The target is a DUF5063 domain-containing protein from Bacteroidales, and the sequence used here may cover just one domain. Its binding site is a mostly helical surface, which a 65-residue minibinder met with two helices and the loop between them.

Target sequence: MENQLREIVYSRDTIEFVTVAVQYCGYLESFEDVSEAELIDKLTKLLPLLYLKASLVPETDIINEEEEPEITVTEGDYNYISSKLYDVFQNNDAYLEVFLQDMKYSDTPITASVSEDLSDIYQDLKNFITVFERGVTDNMNDALYLCIENFKSYWGQKLVNVLRALHSLKYTIVNDNLDEDLESADTNELW

Starting binder: MEYRKMSDEELEEMLEFLDDFFESDNPGLSQFMTEEDKELIARLRFASEGFGPEELQRYLDARRR

Computed backbone of the complex, before any changes:
């Protein structure tokens, strides 16, 4: 009896990755009326943990090369998540991305979006979780394979980029405090 | 495939283990798991121990009070 597939899909490392994936998706689905500071604080804890757990998942091979795993996140689902995130970040949503290999020799950085990067990660994880919820081991294996390949080639870099942007936002208080330090009592007393 | 059978003692131990796991607040994110998410994690844990759907259902029934 061949049990190698079950050893990967039901391994501790896979279960821990799924756990963090459901936490990430659940938080993004459920938060309401949070401050930017609270959202940043949660995400700067979630994103490093998600990266670590994804990196620890055992390698697997696709079983059904002619079939792709089910995709369940709709454009509406994606837009709900991205719009909710954008509403919190507002003007801080856009950031300059400088880690493109082709951009190494260019003086034109690319604008990226916190809400889009977080939603792109959500979309892949949610599709993956949904296949895992259906409980068919071969399909779960292929979804895990695809999710980790997307982590390596696609959203893992987005995760690192957005974490860098969030870190900067989280600790930019030094610059904001400088502006507040320049505030005078006479100016404030005018209105 | 032949699934393990779960004694009443093993069921109580699994209930306590998973309750502690879901009640853990480290890093303060377990509260955002839906009941469906918790059932997924429980199913994965049961499968890793060789239990099948019938034993998982015993857990789910016992967990609901």
């Amino acid at each position: 009896m061949e049990n190698q597939l079950r050893e990967i899909v039901y391994s501790r490392d896979t279960i821990e990755f799924v756990t963090v994936a459901v936490q990430y998706c659940g938080y993004l689905e459920s938060f309401e009326d949070v401050s930017e500071a609270e959202l940043i604080d949660k995400l700067t804890k979630l994103l490093p943990l998600l990266y670590l757990k994804a990196s620890l998942v055992p390698e697997t091979d696709i079983i059904n090369e002619e079939e792709e795993p089910e995709i369940t996140v709709t454009e509406g689902d994606y837009n709900y998540i991205s719009s909710k995130l954008y509403d919190v970040f507002q003007n801080n949503d856009a950031y300059l991305e400088v880690f493109l290999q082709d951009m190494k020799y260019s003086d034109t950085p690319i604008t990226a979006s916190v809400s889009e990067d977080l939603s792109d990660i959500y979309q892949d994880l949610k599709n993956f979780i949904t296949v895992f919820e259906r409980g068919v081991t071969d399909n779960m294996n292929d979804a895990l394979y695809l999710c980790i390949e997307n982590f390596k080639s696609y959203w893992g870099q987005k995760l690192v980029n957005v974490l860098r942007a969030l870190h900067s936002l989280k600790y930019t208080i030094v610059n904001d405090n400088l502006d507040e330090d320049l505030e005078s009592a006479d100016t404030n007393e005018l209105w | 495939m032949e699934y393990r059978k779960m004694s009443d003692e093993e069921l109580e131990e699994m209930l306590e283990f998973l309750d502690d796991f879901f009640e853990s607040d480290n890093p303060g994110l377990s509260q955002f798991m839906t009941e469906e998410d918790k059932e997924l994690i429980a199913r994965l844990r049961f499968a890793s121990e060789g239990f099948g759907p019938e034993e998982l259902q015993r857990y789910l029934d016992a967990r609901r009070r």

All structures and binding changes were computed by modelling each variant's interface, not measured. Each variant was made from the best design so far, called the parent, and compared with it. Changes always refer to binder residues.

## L29→F

L29, in the binder's loop, rested against target L46. The L29→F variant looked like a better binder than the parent in the prediction, and replaced it. The phenylalanine kept the L46 contact and also reached target Q23, K42 and K45, so its broader ring probably covered more of this patch, including the hydrocarbon stems of the lysines.

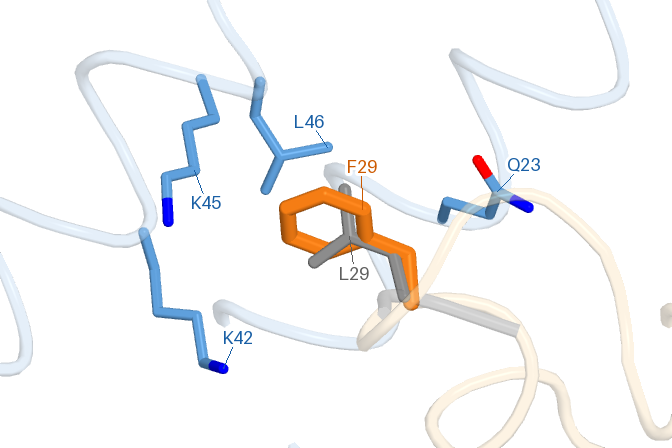
L29→F is shown with the old side chain in gray, the new one in orange, and target Q23, K42, K45 and L46 in blue. These views use one predicted model apiece and draw its polar contacts as dashes; the text goes by what most predictions agree on, which may be fewer bonds.

## L44→F

L44, on the second helix, sat among target Y10, I15, V18 and F132. L44→F was a large predicted setback, and the parent was kept. The binder could no longer be placed reliably, suggesting that a rigid ring did not fit the hydrophobic pocket that held leucine.

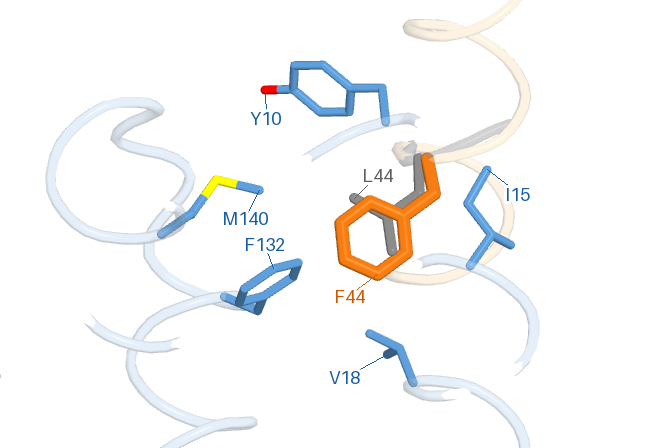
L44→F is overlaid on the parent's pose beside target Y10, I15, V18 and F132.

## L40→R/I41→N

On the second helix, L40 touched target F132 and E133, while I41 touched target V18 and T19. Modelled binding after L40→R/I41→N was far worse than the parent's, and the pair was dropped. No dependable bound structure emerged. Polar groups were probably costly to bury on this largely nonpolar surface, though either change could have been responsible.

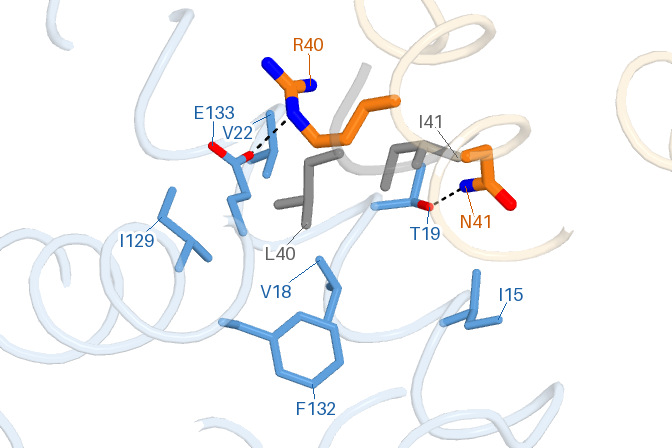
L40→R/I41→N appears with target V18, T19, F132 and E133.

## S48→R

S48, on the second helix, contacted only target Y10. With S48→R in the sequence, predicted affinity was much higher, and the variant became the parent. The arginine hydrogen-bonded to the backbone of target Y10 and lay along Y10, S11, R12 and I15. Its length likely let it combine a polar anchor with packing beyond serine's reach.

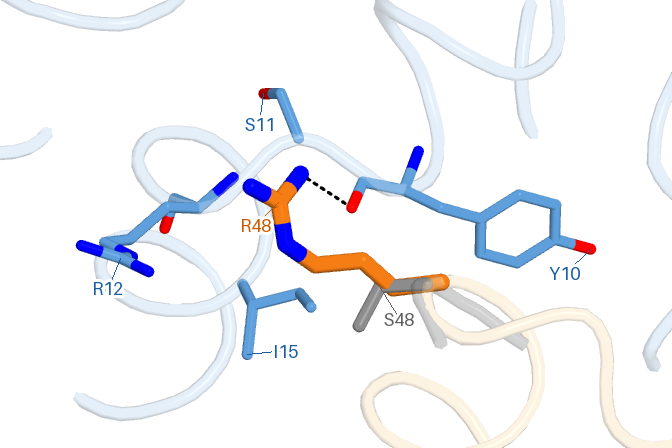
S48→R is drawn beside target Y10, S11, R12 and I15.

## S24→E/F29→L

S24, on the first helix, had no stable target contact, whereas F29 in this parent touched target Q23, K45, L46 and L49. Set against the parent, S24→E/F29→L had far inferior computed binding and was discarded. E24 found no stable partner either, L29 reached only target Q23 and L46, and binder S30 lost its hydrogen bond to Q23. Reduced packing at 29 would agree with the earlier L29→F result, although an effect of E24 could not be excluded.

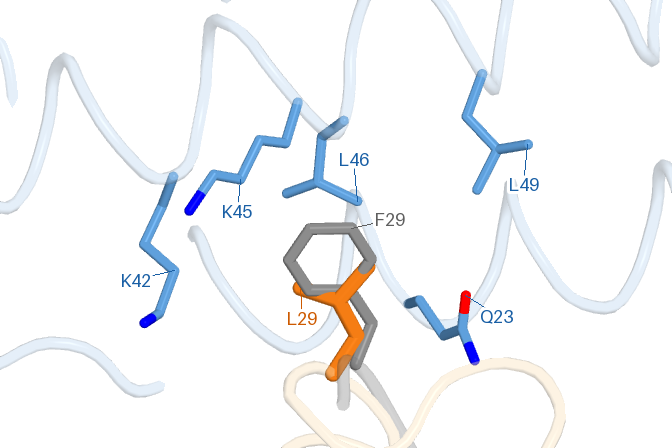
F29→L is shown with target Q23, K45, L46 and L49.

## A47→E

A47, on the second helix, leaned on target Y10 and hydrogen-bonded through its backbone to target R6. The A47→E variant looked like a much worse binder in the model and was not kept. Its position on the target was uncertain. Glutamate might have been expected to pair with R6, so the contacts did not explain the result.

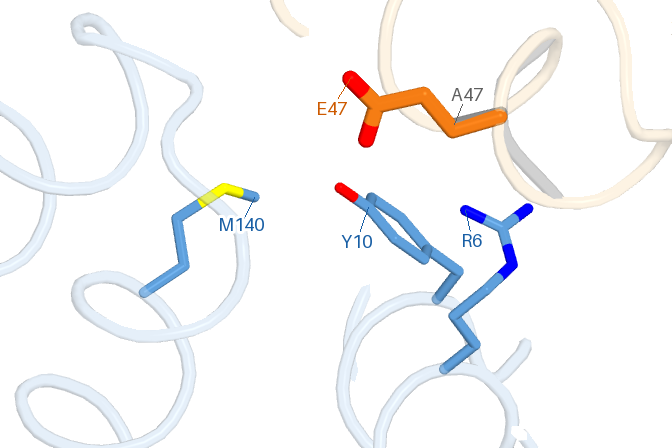
A47→E is superimposed on the parent's pose near target R6, Y10 and M140.

## L40→H

L40 lay against target F132 and E133. The prediction for L40→H was a major setback, so leucine stayed. The model settled on no clear binding arrangement, perhaps because the flat, polar histidine was a poor substitute for an aliphatic side chain beside F132.

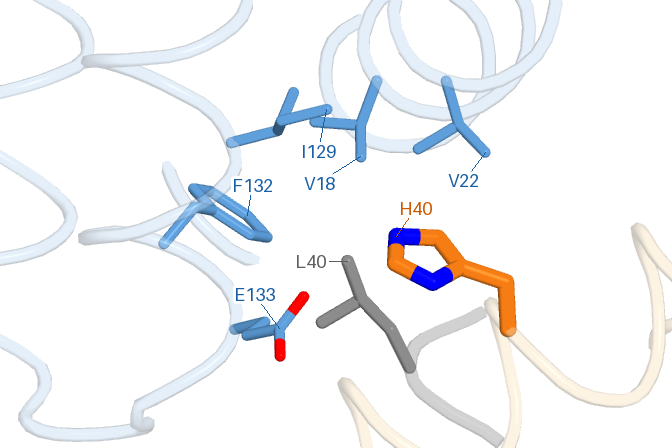
L40→H appears among target V18, V22, I129, F132 and E133.

## R43→Q/R48→K

On the second helix, R43 hydrogen-bonded to the target backbone at F132 and E133, and R48 did so at Y10. Predicted binding after R43→Q/R48→K was far weaker than the parent's, and both arginines were retained. The complex was too uncertain to assign contacts. Glutamine and lysine can donate hydrogen bonds but may have lacked arginine's reach and geometry. This variant could not separate their effects.

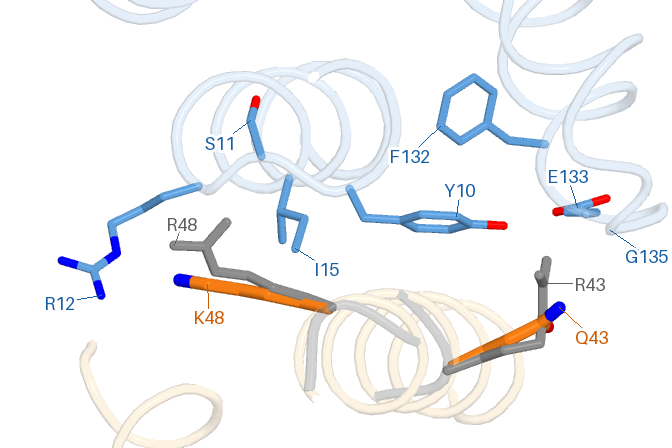
R43→Q/R48→K is laid onto the parent's pose with target Y10, R12, F132 and E133.

## D25→L/L44→P

D25, in the loop, only grazed target Q23, while L44 filled the pocket of target Y10, I15, V18 and F132. Once D25→L/L44→P was introduced, expected affinity fell sharply, and the parent stood. No trustworthy placement was found. Proline was the likelier cause, since it disrupts helices and would remove leucine's packing, but its effect was not isolated.

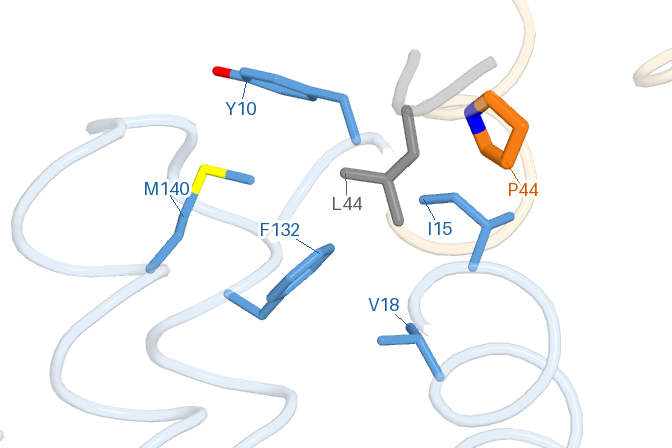
L44→P is drawn with target Y10, I15, V18 and F132.

## F32→A

F32, in the loop, packed against target Y27 and K42. Compared with the parent, F32→A showed inferior predicted binding and was set aside. Alanine touched target G26 and Y27 but not K42, and its methyl group probably buried less surface than the ring had.

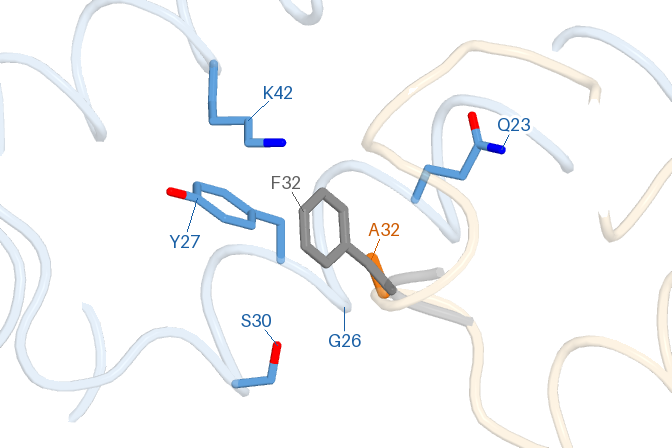
F32→A is shown beside target G26, Y27 and K42.

## R43→L

R43 donated hydrogen bonds to the backbone of target F132 and E133. The R43→L variant looked like a far worse binder in the prediction and was rejected. It had no well-defined bound position. Leucine's side chain cannot form hydrogen bonds, which suggested that this polar anchor helped seat the second helix.

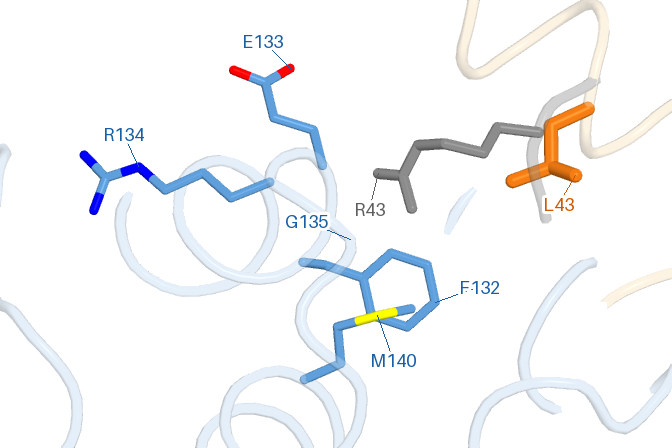
R43→L appears with target F132, E133, R134 and G135.

## F29→W/F32→L

In the loop, F29 contacted target Q23, K45, L46 and L49, and F32 contacted target Y27 and K42. F29→W/F32→L amounted to a computed setback, leaving the parent in place. W29 met target K42, K45 and L46, L32 met target Q23 and Y27, and binder S30 lost its hydrogen bond to Q23. The loop apparently fitted less well with its bulk redistributed, though neither change could be blamed alone.

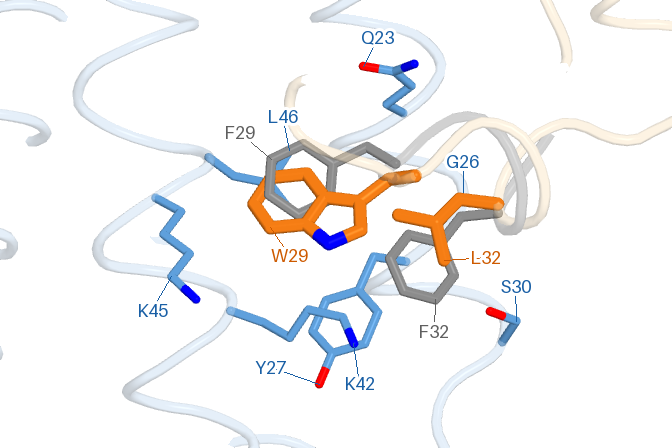
F29→W/F32→L is drawn with target Q23, Y27, K42, K45 and L46.

## L40→A

The parent's L40 covered target F132 and E133. Binding after L40→A was predicted to be far worse, and the change was dropped. The binder again lacked a reliable placement. Alanine adds no polarity, so lost leucine packing was a plausible common cause for all the results at this position.

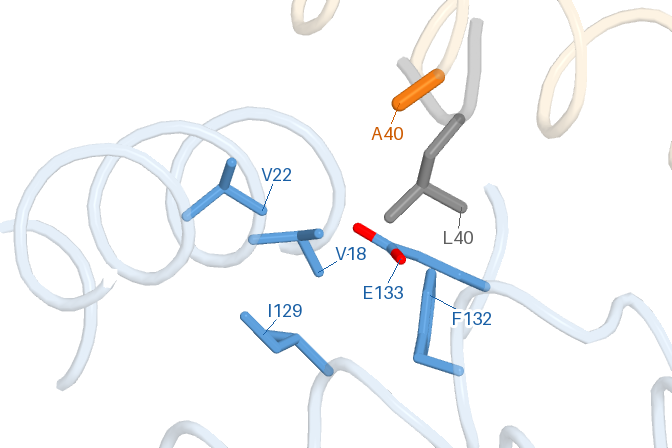
L40→A is shown among target V18, V22, I129, F132 and E133.

## D25→S

D25 made only glancing contact with target Q23. With D25→S in place, modelled affinity was higher, and this variant became the parent. Serine itself just brushed target T19 and Q23, but binder N26 gained a hydrogen bond to Q23 and packed against Q23 and target L49. Binder S30 lost its own bond to Q23. The benefit was probably indirect, arising from a loop adjustment that engaged N26.

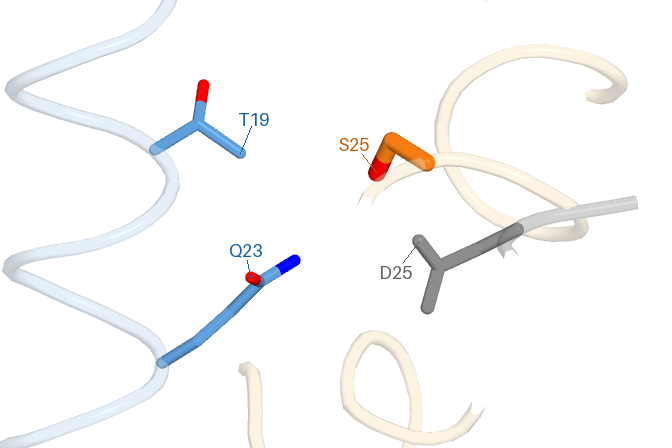
D25→S appears beside target T19 and Q23.

## S30→N/F32→M

Binder S30 now only skimmed target Q23, and F32 rested on target Y27 and K42. Against the parent, S30→N/F32→M had greatly inferior predicted binding and was not carried forward. N30 remained marginal, while M32 touched target Q23, Y27, K42 and L46. These wider contacts did not explain the loss, although removing the aromatic ring may have contributed.

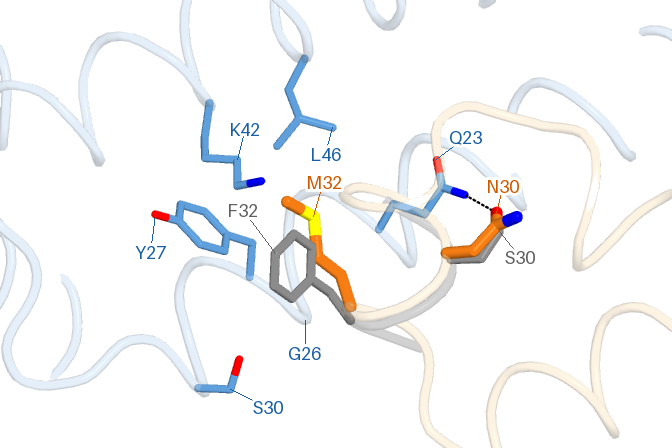
S30→N/F32→M is drawn with target Q23, Y27, K42 and L46.

## F21→Y/A47→R

F21, on the first helix, lay against target T19. A47 touched target Y10 and made a backbone hydrogen bond to target R6. The F21→Y/A47→R variant looked like a better binder in the model and became the parent. Y21 hydrogen-bonded to T19 and R47 to Y10, each keeping its packing. Together these bonds may have outweighed the lost bond to R6 and the positive charge now near it, but neither change could be credited separately.

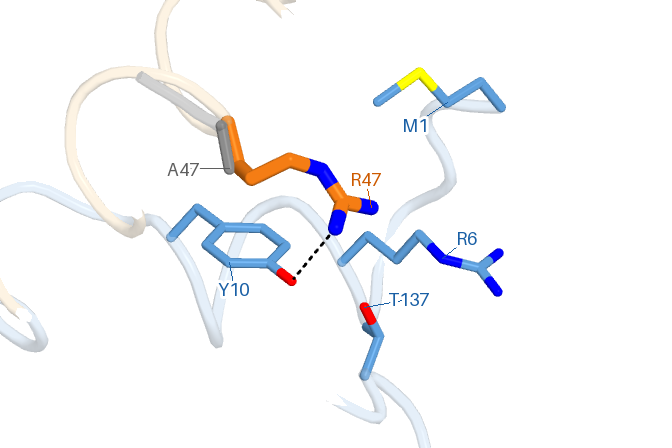
A47→R is shown near target R6, Y10 and T137.

## R48→G

R48 bonded to the backbone of target Y10 and stretched across Y10, S11, R12 and I15. R48→G was a severe predicted setback, so arginine remained. Glycine scarcely reached Y10, and binder N26 lost its packing against target L49. Losing the arginine's contacts was the likely cause, possibly compounded by glycine's tendency to loosen helices.

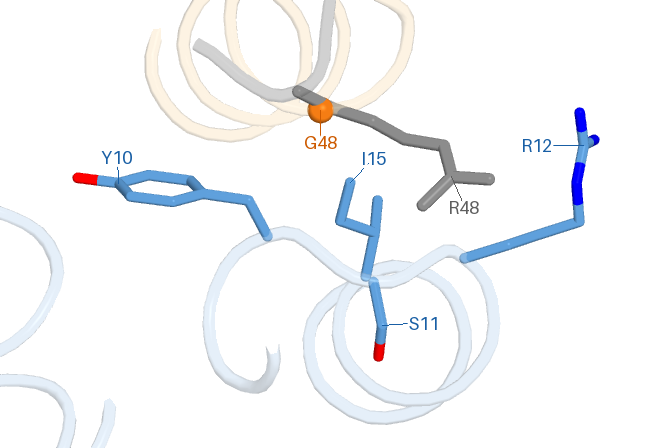
R48→G appears with target Y10, S11, R12 and I15.

## The best design and what the target favored

The best design carried F21→Y/D25→S/L29→F/A47→R/S48→R. It was predicted to bind far better than the starting binder, with a confidently modelled interface.

Final binder: MEYRKMSDEELEEMLEFLDDYFESSNPGFSQFMTEEDKELIARLRFRREGFGPEELQRYLDARRR

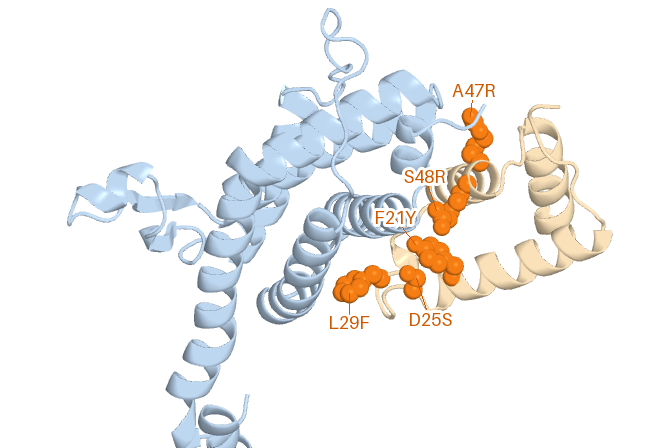
The final complex is shown with the target in pale blue, the binder in pale orange, and side chains that differ from the start as orange spheres.

The predictions favored a second helix with an aliphatic core: leucine at 40 against target F132 and E133, and leucine at 44 among target Y10, I15, V18 and F132. Binder I41 extended this face, though it was never changed alone. Arginines at 43 and 48 anchored the helix to the target backbone on either side.

In the loop, the predictions favored phenylalanine at 29 near target L46, phenylalanine at 32 against target Y27, and serine at 25, which appeared to help binder N26 engage target Q23. Tyrosine at 21 and arginine at 47 were favored as a pair, hydrogen-bonding to target T19 and Y10. The predictions argued against small or polar residues at 40, phenylalanine or probably proline at 44, glutamate at 47, and replacing either the loop's phenylalanines or the anchoring arginines.